The surface this nanobody covered was mostly helical and rich in acidic side chains, with small and medium-sized hydrophobic residues set between the charges and loop residues at its margins. It belonged to a methylated-DNA-[protein]-cysteine S-methyltransferase DNA binding domain-containing protein from Actinomycetota. All structures and effects on binding described here came from computational prediction, not from laboratory measurement.

The target sequence, which may be one domain of the protein: MDDAYLEAVLDLVATIPPGRAMTYGTVAEVVAERFVAAGEPARGGPRQVGHVMARAGGDVPWWRVVNASGAPPARHLQRALAELRAEATPLVADGTRVALRRAIWFPDEPG

The starting nanobody, a VHH of 124 residues: DVQLVESGGGLVQPGGSLRLSCAASGRTSSISAMGWFRQAPGKEREFIGAIYKYSGSTYYAVSEKGRFTISRDNSKNTLYLQMNSLRPEDTAVYYCAAFAILTGSFTESTVAYWGQGTLVTVSS

Predicted structure:
Amino acid sequence: MDDAYLEAVLDLVATIPPGRAMTYGTVAEVVAERFVAAGEPARGGPRQVGHVMARAGGDVPWWRVVNASGAPPARHLQRALAELRAEATPLVADGTRVALRRAIWFPDEPG
Amino acid sequence: DVQLVESGGGLVQPGGSLRLSCAASGRTSSISAMGWFRQAPGKEREFIGAIYKYSGSTYYAVSEKGRFTISRDNSKNTLYLQMNSLRPEDTAVYYCAAFAILTGSFTESTVAYWGQGTLVTVSS
Repeated sequence: MDDAYLEAVLDLVATIPPGRAMTYGTVAEVVAERFVAAGEPARGGPRQVGHVMARAGGDVPWWRVVNASGAPPARHLQRALAELRAEATPLVADGTRVALRRAIWFPDEPG
Repeated sequence: DVQLVESGGGLVQPGGSLRLSCAASGRTSSISAMGWFRQAPGKEREFIGAIYKYSGSTYYAVSEKGRFTISRDNSKNTLYLQMNSLRPEDTAVYYCAAFAILTGSFTESTVAYWGQGTLVTVSS
């Protein structure tokens, strides 16, 4: 795993606000755009983001990164849902996934 | 945007140990790694080593002989340099450095932010 890519992913994840979420795919898109903006080739994808998140420590809000269906990581599902509920993140009716239409976040919004 | 403040320098006897600290503040989300350089009197500033913020991977200059250890406390945004078995040749101003996101190399030219430096004097 390239340390620069891992750092770029985790720097982005650390900025996701409470109550909001990104998917592995949207994280990958933003990171790739940041590499291009820095004069580097676009690189990475949702699979590589998933590998980074599997290695992520507790210093980033890993529960705010979910799959395309809004599902948190299965191995930590109950802990992730507890964190998401504590942050009032919109969930689907059965409470098992993030309601992405309401929760999806992108870092390029004005301050 | 990012302020780096070194501390812990001073006078130490040969063979002694010293731990330097560097507190980072401001827009620290703009940096991916932090590291140390030093500049002895009359010499060029030289890289000692660096550590990535999240992976924790450390990189040391080829000339480093294993007497120095770089670590970081992310909860305090603080970088450390543990120096052991100090010699008079280690006398220098030690600088904290921060590297921007997507930095692929650790050189003087890739440093985004510098601290003001802290003096370490190794003398009997």

Residues are numbered sequentially along each chain, not by an antibody scheme. In the starting model, the binder's CDR2 loop lay along the target helix carrying D3, E7 and D11. Binder Y52 rested against D3 and E7, K53 formed a salt bridge with D11, and Y54 reached across target E7, L10, D11 and V60. Binder residues 53 to 55 made backbone hydrogen bonds with E7, while S55, S57 and Y59 hydrogen-bonded to D3. From CDR3, I101 touched target D11, and L102 lay against target R34, F35 and A38. Each variant was built on the best design so far, called the working design, and compared with it.

The replacement G104L, in CDR3, made the modelled interaction stronger. Glycine had made no lasting contact with the target, whereas leucine lay against target E40, a loop residue. A backbone hydrogen bond between binder K53 and target E7 was lost, but the added packing surface plausibly outweighed it. G104L became part of the working design.

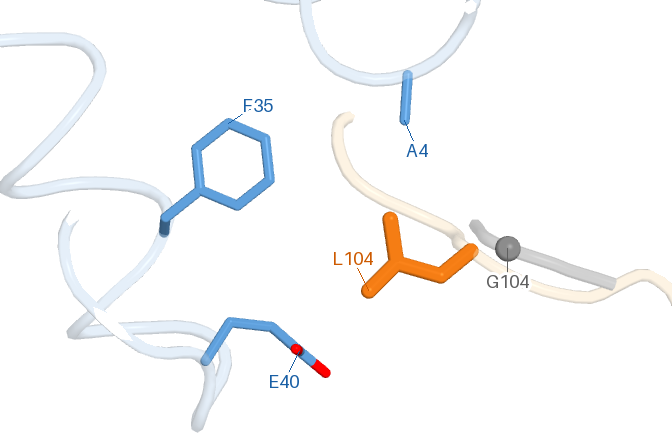
G104L is shown with target A4, F35 and E40, with the old side chain in gray, the new one in orange and the target's residues in blue. The close-ups each come from a single predicted structure, whose polar contacts are dashed; only those that persist from model to model count as bonds in the text.

In CDR2, K53R was predicted to be neutral. The lysine's salt bridge with target D11 gave way to a backbone hydrogen bond from arginine to target E7, and binder S32 also picked up a hydrogen bond to E7. Both side chains are long and positive, and the exchange of polar contacts seemed to come out even. The working design kept lysine.

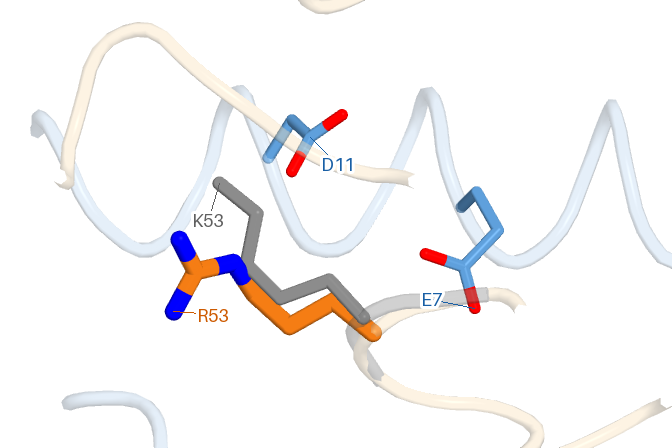
K53R is shown beside target E7 and D11.

S32G, in CDR1, underperformed in silico. Both serine and glycine only grazed target E7 and D11, so the contacts did not explain the difference. Glycine allows a backbone more freedom, which may have been a cost in this particular setting. The replacement was set aside.

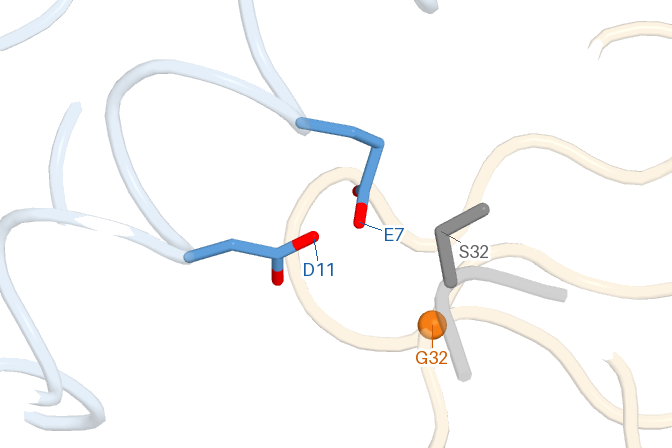
S32G appears with target E7 and D11.

Combining Y52N with K53A in CDR2 made predicted binding far weaker. Tyrosine had leaned on target D3 and E7, and lysine had paired with target D11, but the variant could not be placed reliably on the target. It gave up a broad aromatic surface and a complementary charge at once, so neither loss could be blamed separately. The working design stayed as it was.

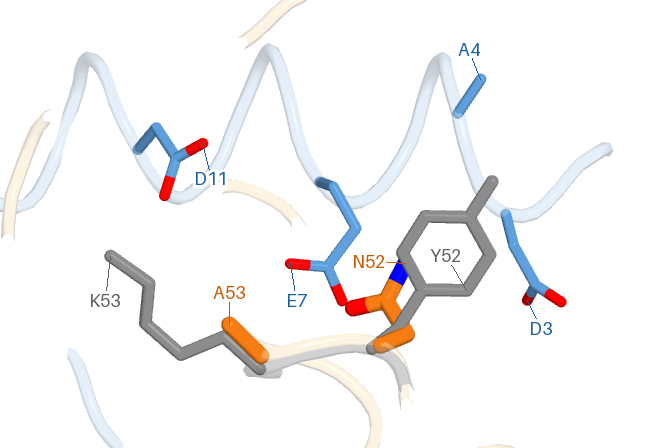
Y52N and K53A are shown with target D3, A4, E7 and D11, with the variant laid onto the earlier design's pose.

A variant carrying Y54N in CDR2 and L104N in CDR3 was expected to reduce affinity. N54 kept the backbone hydrogen bond to target E7 and added hydrogen bonds to E7 and D11, but lacked the tyrosine's packing against D11 and V60. N104 only brushed target A4 and E40, and binder S57 lost its hydrogen bond to target D3. The new polar contacts apparently did not make up for what the pair had removed, and neither replacement was kept.

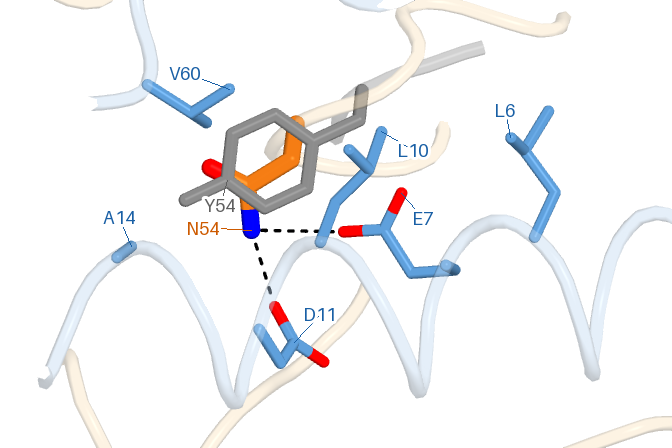
Y54N is drawn among target L6, E7, L10, D11, A14 and V60.

Y52K together with L104S was predicted to be strongly deleterious. The tyrosine had covered target D3 and E7 and the leucine had met target E40; without them, no trustworthy binding pose emerged. A lysine might seem a natural partner for an acidic helix, but its charge did not rescue a variant missing both of these bulky side chains. The pair was dropped.

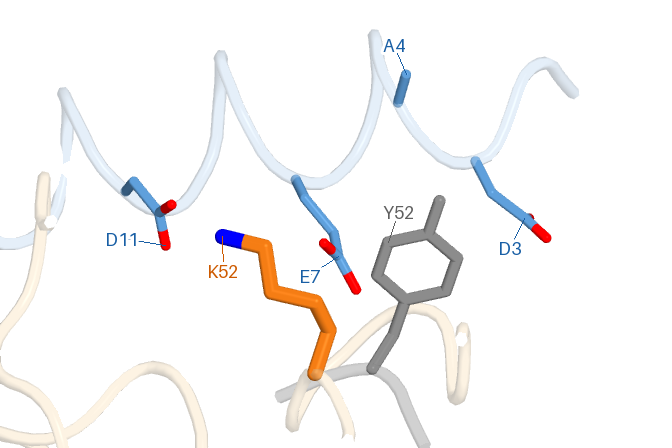
Y52K is shown near target D3, A4, E7 and D11.

With I101V in CDR3, predicted binding stayed about the same. Valine preserved the isoleucine's contact with target D11 and also touched target A8. Both residues are hydrophobic and branch close to the backbone, so the extra carbon of isoleucine seemed to matter little here. The working design retained I101.

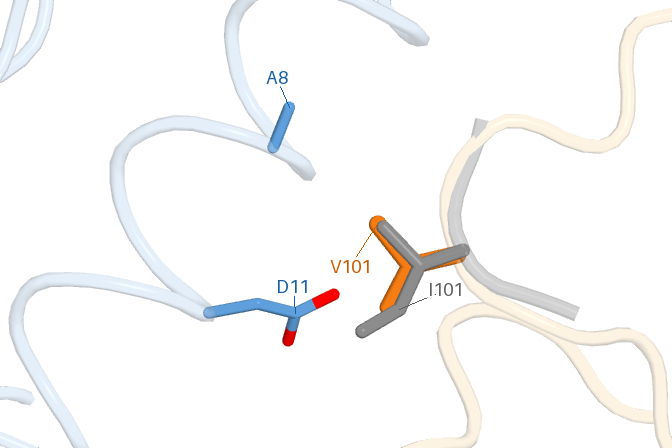
I101V appears beside target A8 and D11.

The CDR2 pair Y52R and S55T underperformed by a wide margin in silico. Before the change, Y52 had packed against target D3 and E7, and S55 had made a backbone hydrogen bond to E7. Afterwards the binder's position was too uncertain for new contacts to be read. Arginine may have been a poor substitute for the ring, or threonine's extra methyl group may have crowded the loop. Neither was carried forward.

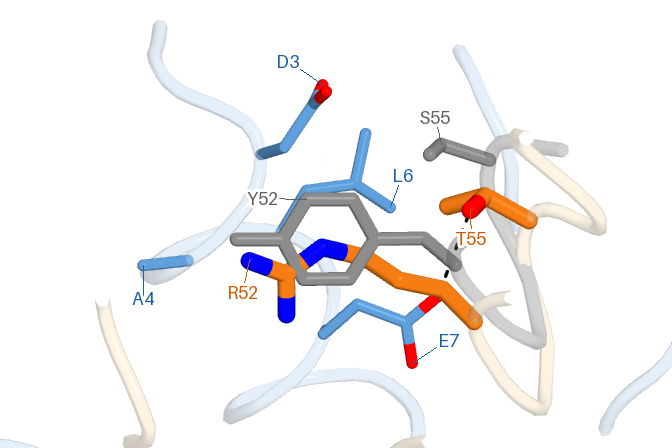
S55T and Y52R are shown with target D3, A4, L6 and E7.

I101P, in CDR3, was expected to enhance affinity. Proline touched target D11 just as isoleucine had, and the differences lay elsewhere. Binder S32 gained a hydrogen bond to D11, K53 regained its backbone hydrogen bond to target E7, and S57 settled against target D3. In exchange, K53 lost its salt bridge, binder Y59 its hydrogen bond to D3, and binder L102 its contact with target F35. Proline restricts the backbone, so it may have held CDR3 in a shape that suited the interface as a whole. The working design now carried I101P and G104L.

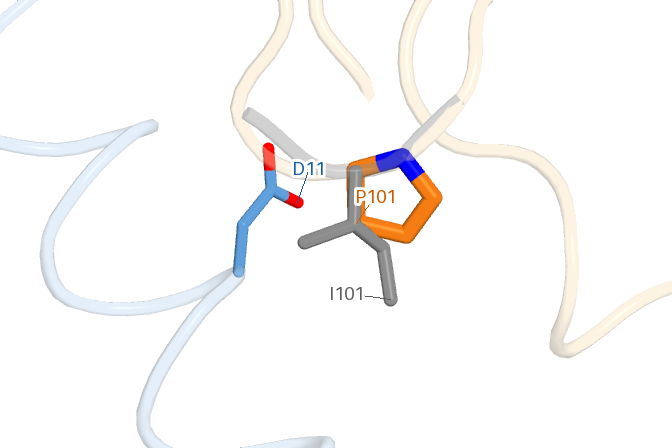
I101P is shown at target D11, with the old binder laid onto the new pose.

On this proline-containing background, Y52R and S55T again made the modelled interaction much weaker. Y52 had still lain against target D3 and E7, while S55 had by now been touching D3 and bonding to E7 through both backbone and side chain. The variant had no dependable pose. Whatever proline contributed, it did not make this pair tolerable, and the working design was unchanged.

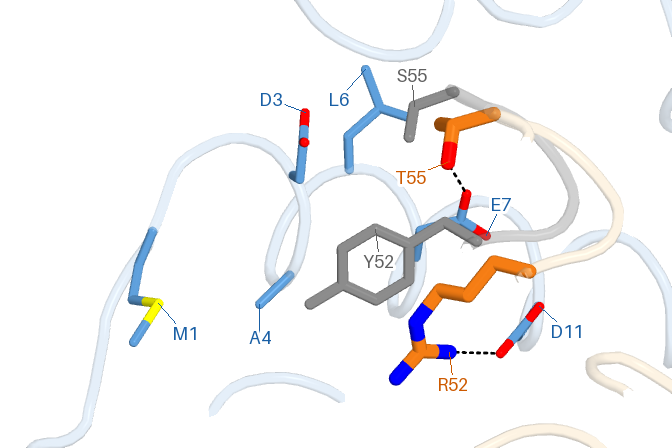
S55T and Y52R are drawn with target M1, D3, A4, L6, E7 and D11.

Predicted binding was far weaker when Y54N was combined with S57W, both in CDR2. Y54 had spanned target E7, L10, D11, D59 and V60, and the small S57 had sat against target D3 and hydrogen-bonded to it. No convincing arrangement of the complex remained. Shrinking one side chain could have removed needed packing, and enlarging the other could have caused crowding, but the two effects could not be separated. Both replacements were discarded.

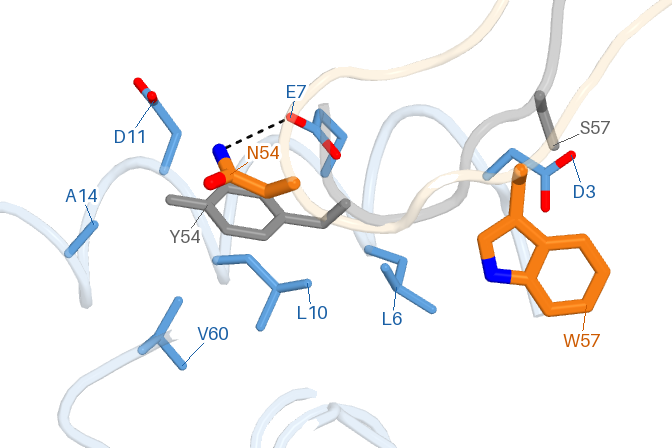
Y54N and S57W appear with target D3, L6, E7, L10, D11, A14 and V60.

S57K on its own was predicted to be deleterious. Lysine still touched target D3, but it lost the serine's hydrogen bond and formed no salt bridge in return. Over in CDR3, L102 lost a backbone hydrogen bond to target R34, and L104 lost its packing against that residue. A short hydroxyl side chain seemed to fit beside D3 better than a long, flexible, positive one, so serine stayed.

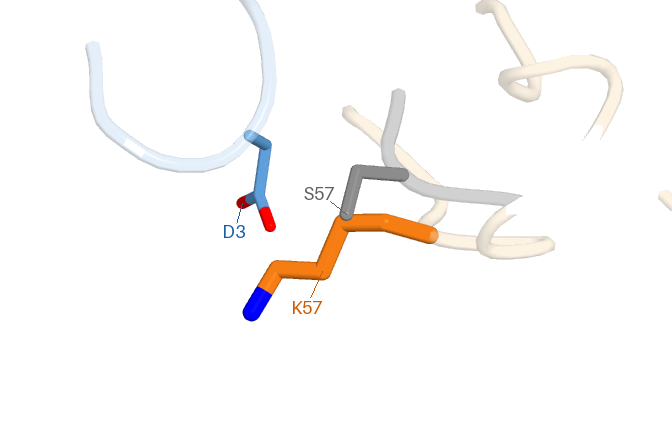
S57K is shown next to target D3.

The single replacement Y52K was expected to reduce affinity sharply. Once the ring that had lain over target D3 and E7 was gone, the binder could not be positioned with any certainty. This variant isolated position 52, showing that a change there was enough for a large predicted loss. Together with the pairs containing asparagine or arginine, it suggested that this spot called for a flat packing surface more than a polar or positive group. Y52 was retained.

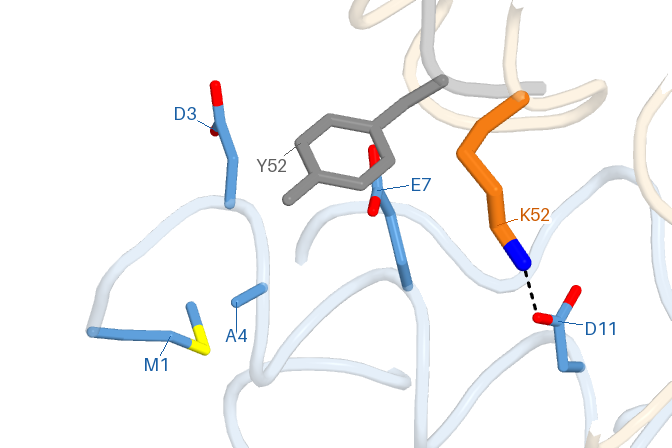
Y52K is drawn with target M1, D3, A4, E7 and D11.

At the neighboring position, K53S made the modelled interaction far weaker. In the working design, K53 had made only a backbone hydrogen bond to target E7, which serine could in principle also supply, yet the variant yielded no reliable pose. The direct contacts therefore did not explain the loss. Since arginine had been tolerated earlier, a long positive side chain may have helped through general attraction to the acidic helix or by supporting the loop. Lysine remained.

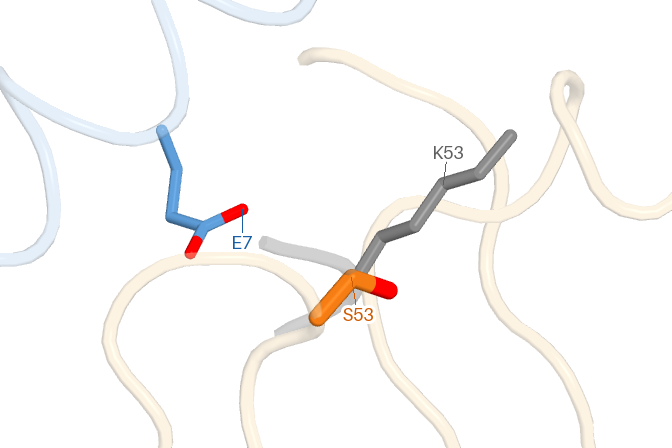
K53S appears beside target E7.

L102F, in CDR3, performed about as well as the working design in silico. Leucine had packed against target A8, D11 and L12, with backbone hydrogen bonds to D11 and R34. Phenylalanine kept the A8 contact and the bond to D11, gave up the others, and lay against R34 instead. The site appeared able to accommodate either hydrophobic shape, and with nothing gained, leucine was kept.

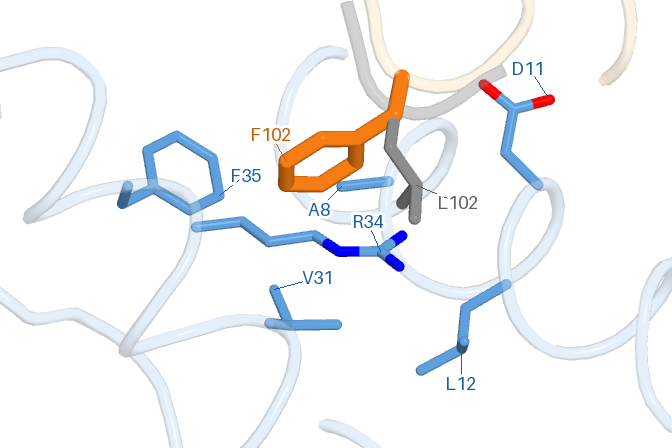
L102F is shown among target A8, D11, L12, V31, R34 and F35.

Further along CDR3, L104K gave weaker predicted binding. In the current working design, the leucine lay against target R34, F35 and A38. Lysine instead met target E40 and formed a salt bridge with it. Elsewhere, binder S55 switched a hydrogen bond from target E7 to D3, and binder L102 gained contact with F35, while S32 lost its bond to target D11 and S57 its packing against D3. The charge pair was probably poor compensation for leaving a largely nonpolar patch, and the replacement was not adopted.

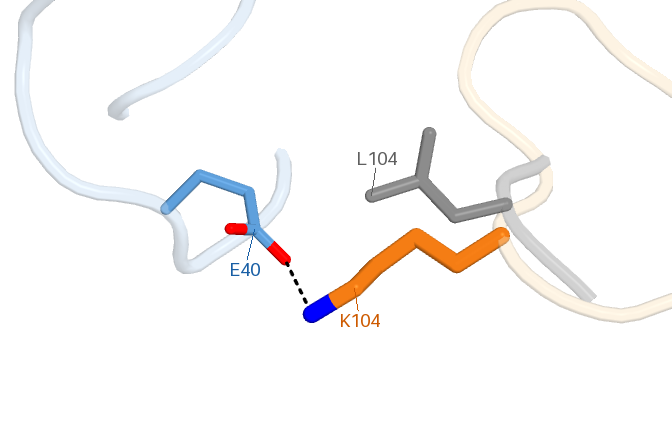
L104K is shown with target E40, with the old binder laid onto the new pose.

Y54A and S57N, made together in CDR2, were predicted to be highly deleterious. Alanine only skimmed target L10, D11, A14 and V60, in the area where tyrosine had packed broadly, and N57 hydrogen-bonded to target E7 rather than D3. The whole binder shifted. Its L102 and L104 gained contacts with target F35 and E40 respectively, but S32 lost its bond to D11, Y52 its contact with D3, and K53 its backbone bond to E7. The pair seemed to unseat CDR2 and was not kept.

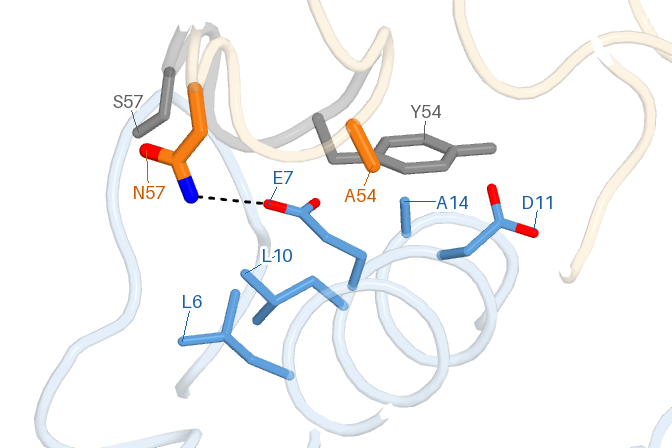
Y54A and S57N are shown with target L6, E7, L10, D11 and A14, with the old binder laid onto the new pose.

Y54E alone underperformed severely in silico. The tyrosine had bridged hydrophobic target L10 and V60 and acidic E7, D11 and D59, whereas the glutamate variant had no credible bound position. Glutamate removed the ring and brought a negative charge to an already negative area, so lost packing and repulsion were both plausible causes. Lost packing also fitted the earlier pairs containing asparagine or alanine here. The working design kept Y54.

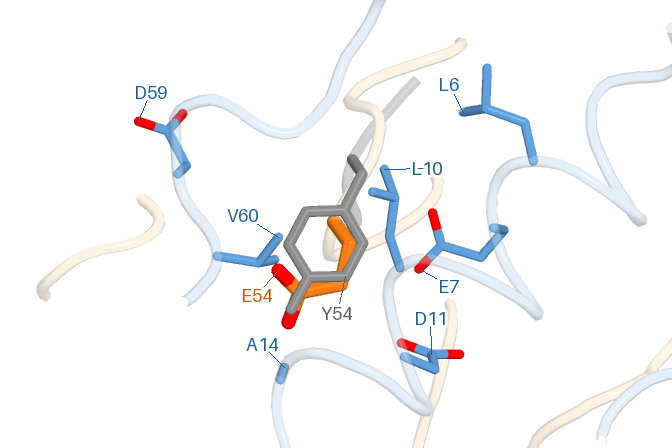
Y54E is drawn among target L6, E7, L10, D11, A14, D59 and V60.

Pairing S32G in CDR1 with L104I in CDR3 was predicted to be beneficial. Glycine gave up the serine's hydrogen bond to target D11, isoleucine covered target R34, F35 and A38 as leucine had, and binder L102 lost its backbone hydrogen bond to R34. These contacts did not account for the gain. Isoleucine may have fitted the patch more closely, or glycine, though unfavorable alone before I101P, may have suited the altered interface. Neither was tested separately on this background, so the credit belonged to the pair, and both entered the working design.

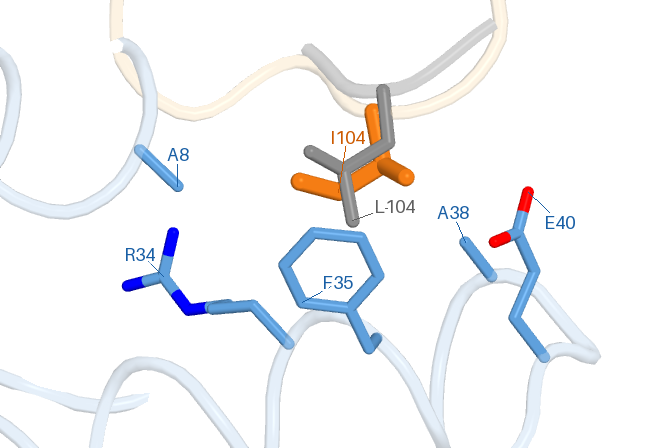
L104I appears with target A8, R34, F35, A38 and E40.

That variant was the best design overall. It differed from the start by S32G, I101P and G104I, its predicted binding was far stronger than the start's, and its interface was modelled with confidence.

The final sequence: DVQLVESGGGLVQPGGSLRLSCAASGRTSSIGAMGWFRQAPGKEREFIGAIYKYSGSTYYAVSEKGRFTISRDNSKNTLYLQMNSLRPEDTAVYYCAAFAPLTISFTESTVAYWGQGTLVTVSS

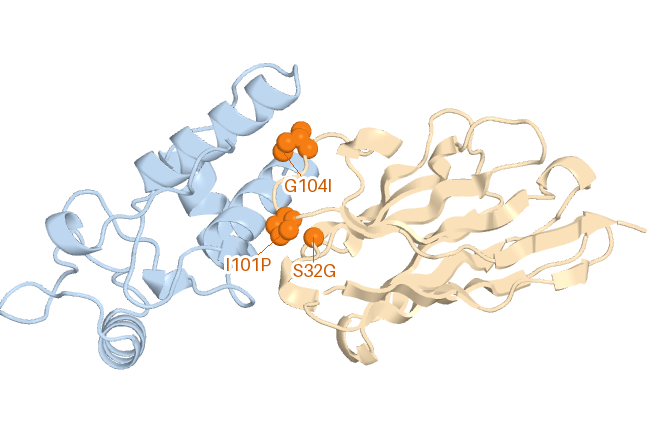
The whole final complex is shown with the target in pale blue, the binder in pale orange and the side chains that differ from the start as orange spheres.

For this target, the predictions favored a binder whose CDR2 laid aromatic rings along the acidic helix: Y52 over target D3, A4 and E7, and Y54 across E7, L10, D11 and V60. Every variant that replaced either tyrosine underperformed in silico. Between them, the predictions favored a long positive side chain at binder position 53, either lysine or, where it was tested, arginine. Backbone hydrogen bonds from positions 53 to 55 held target E7, and small serines at 55 and 57 supplied hydrogen bonds to E7 and D3, although S55 was never varied alone.

In CDR3, the predictions favored proline at 101, a hydrophobic residue such as leucine or phenylalanine at 102, and a branched aliphatic side chain at 104 to cover target R34, F35 and A38. Glycine at binder position 32 was favored only in the company of P101 and I104. The changes to avoid were removing either of those two CDR2 rings, placing an acid at 54, shortening 53 to serine, and putting lysine at 52, 57 or 104 merely because an acidic residue lay nearby. Negative as this surface was, the modelled interaction was stronger with well-fitted packing and short hydrogen-bonding side chains than with added positive charge.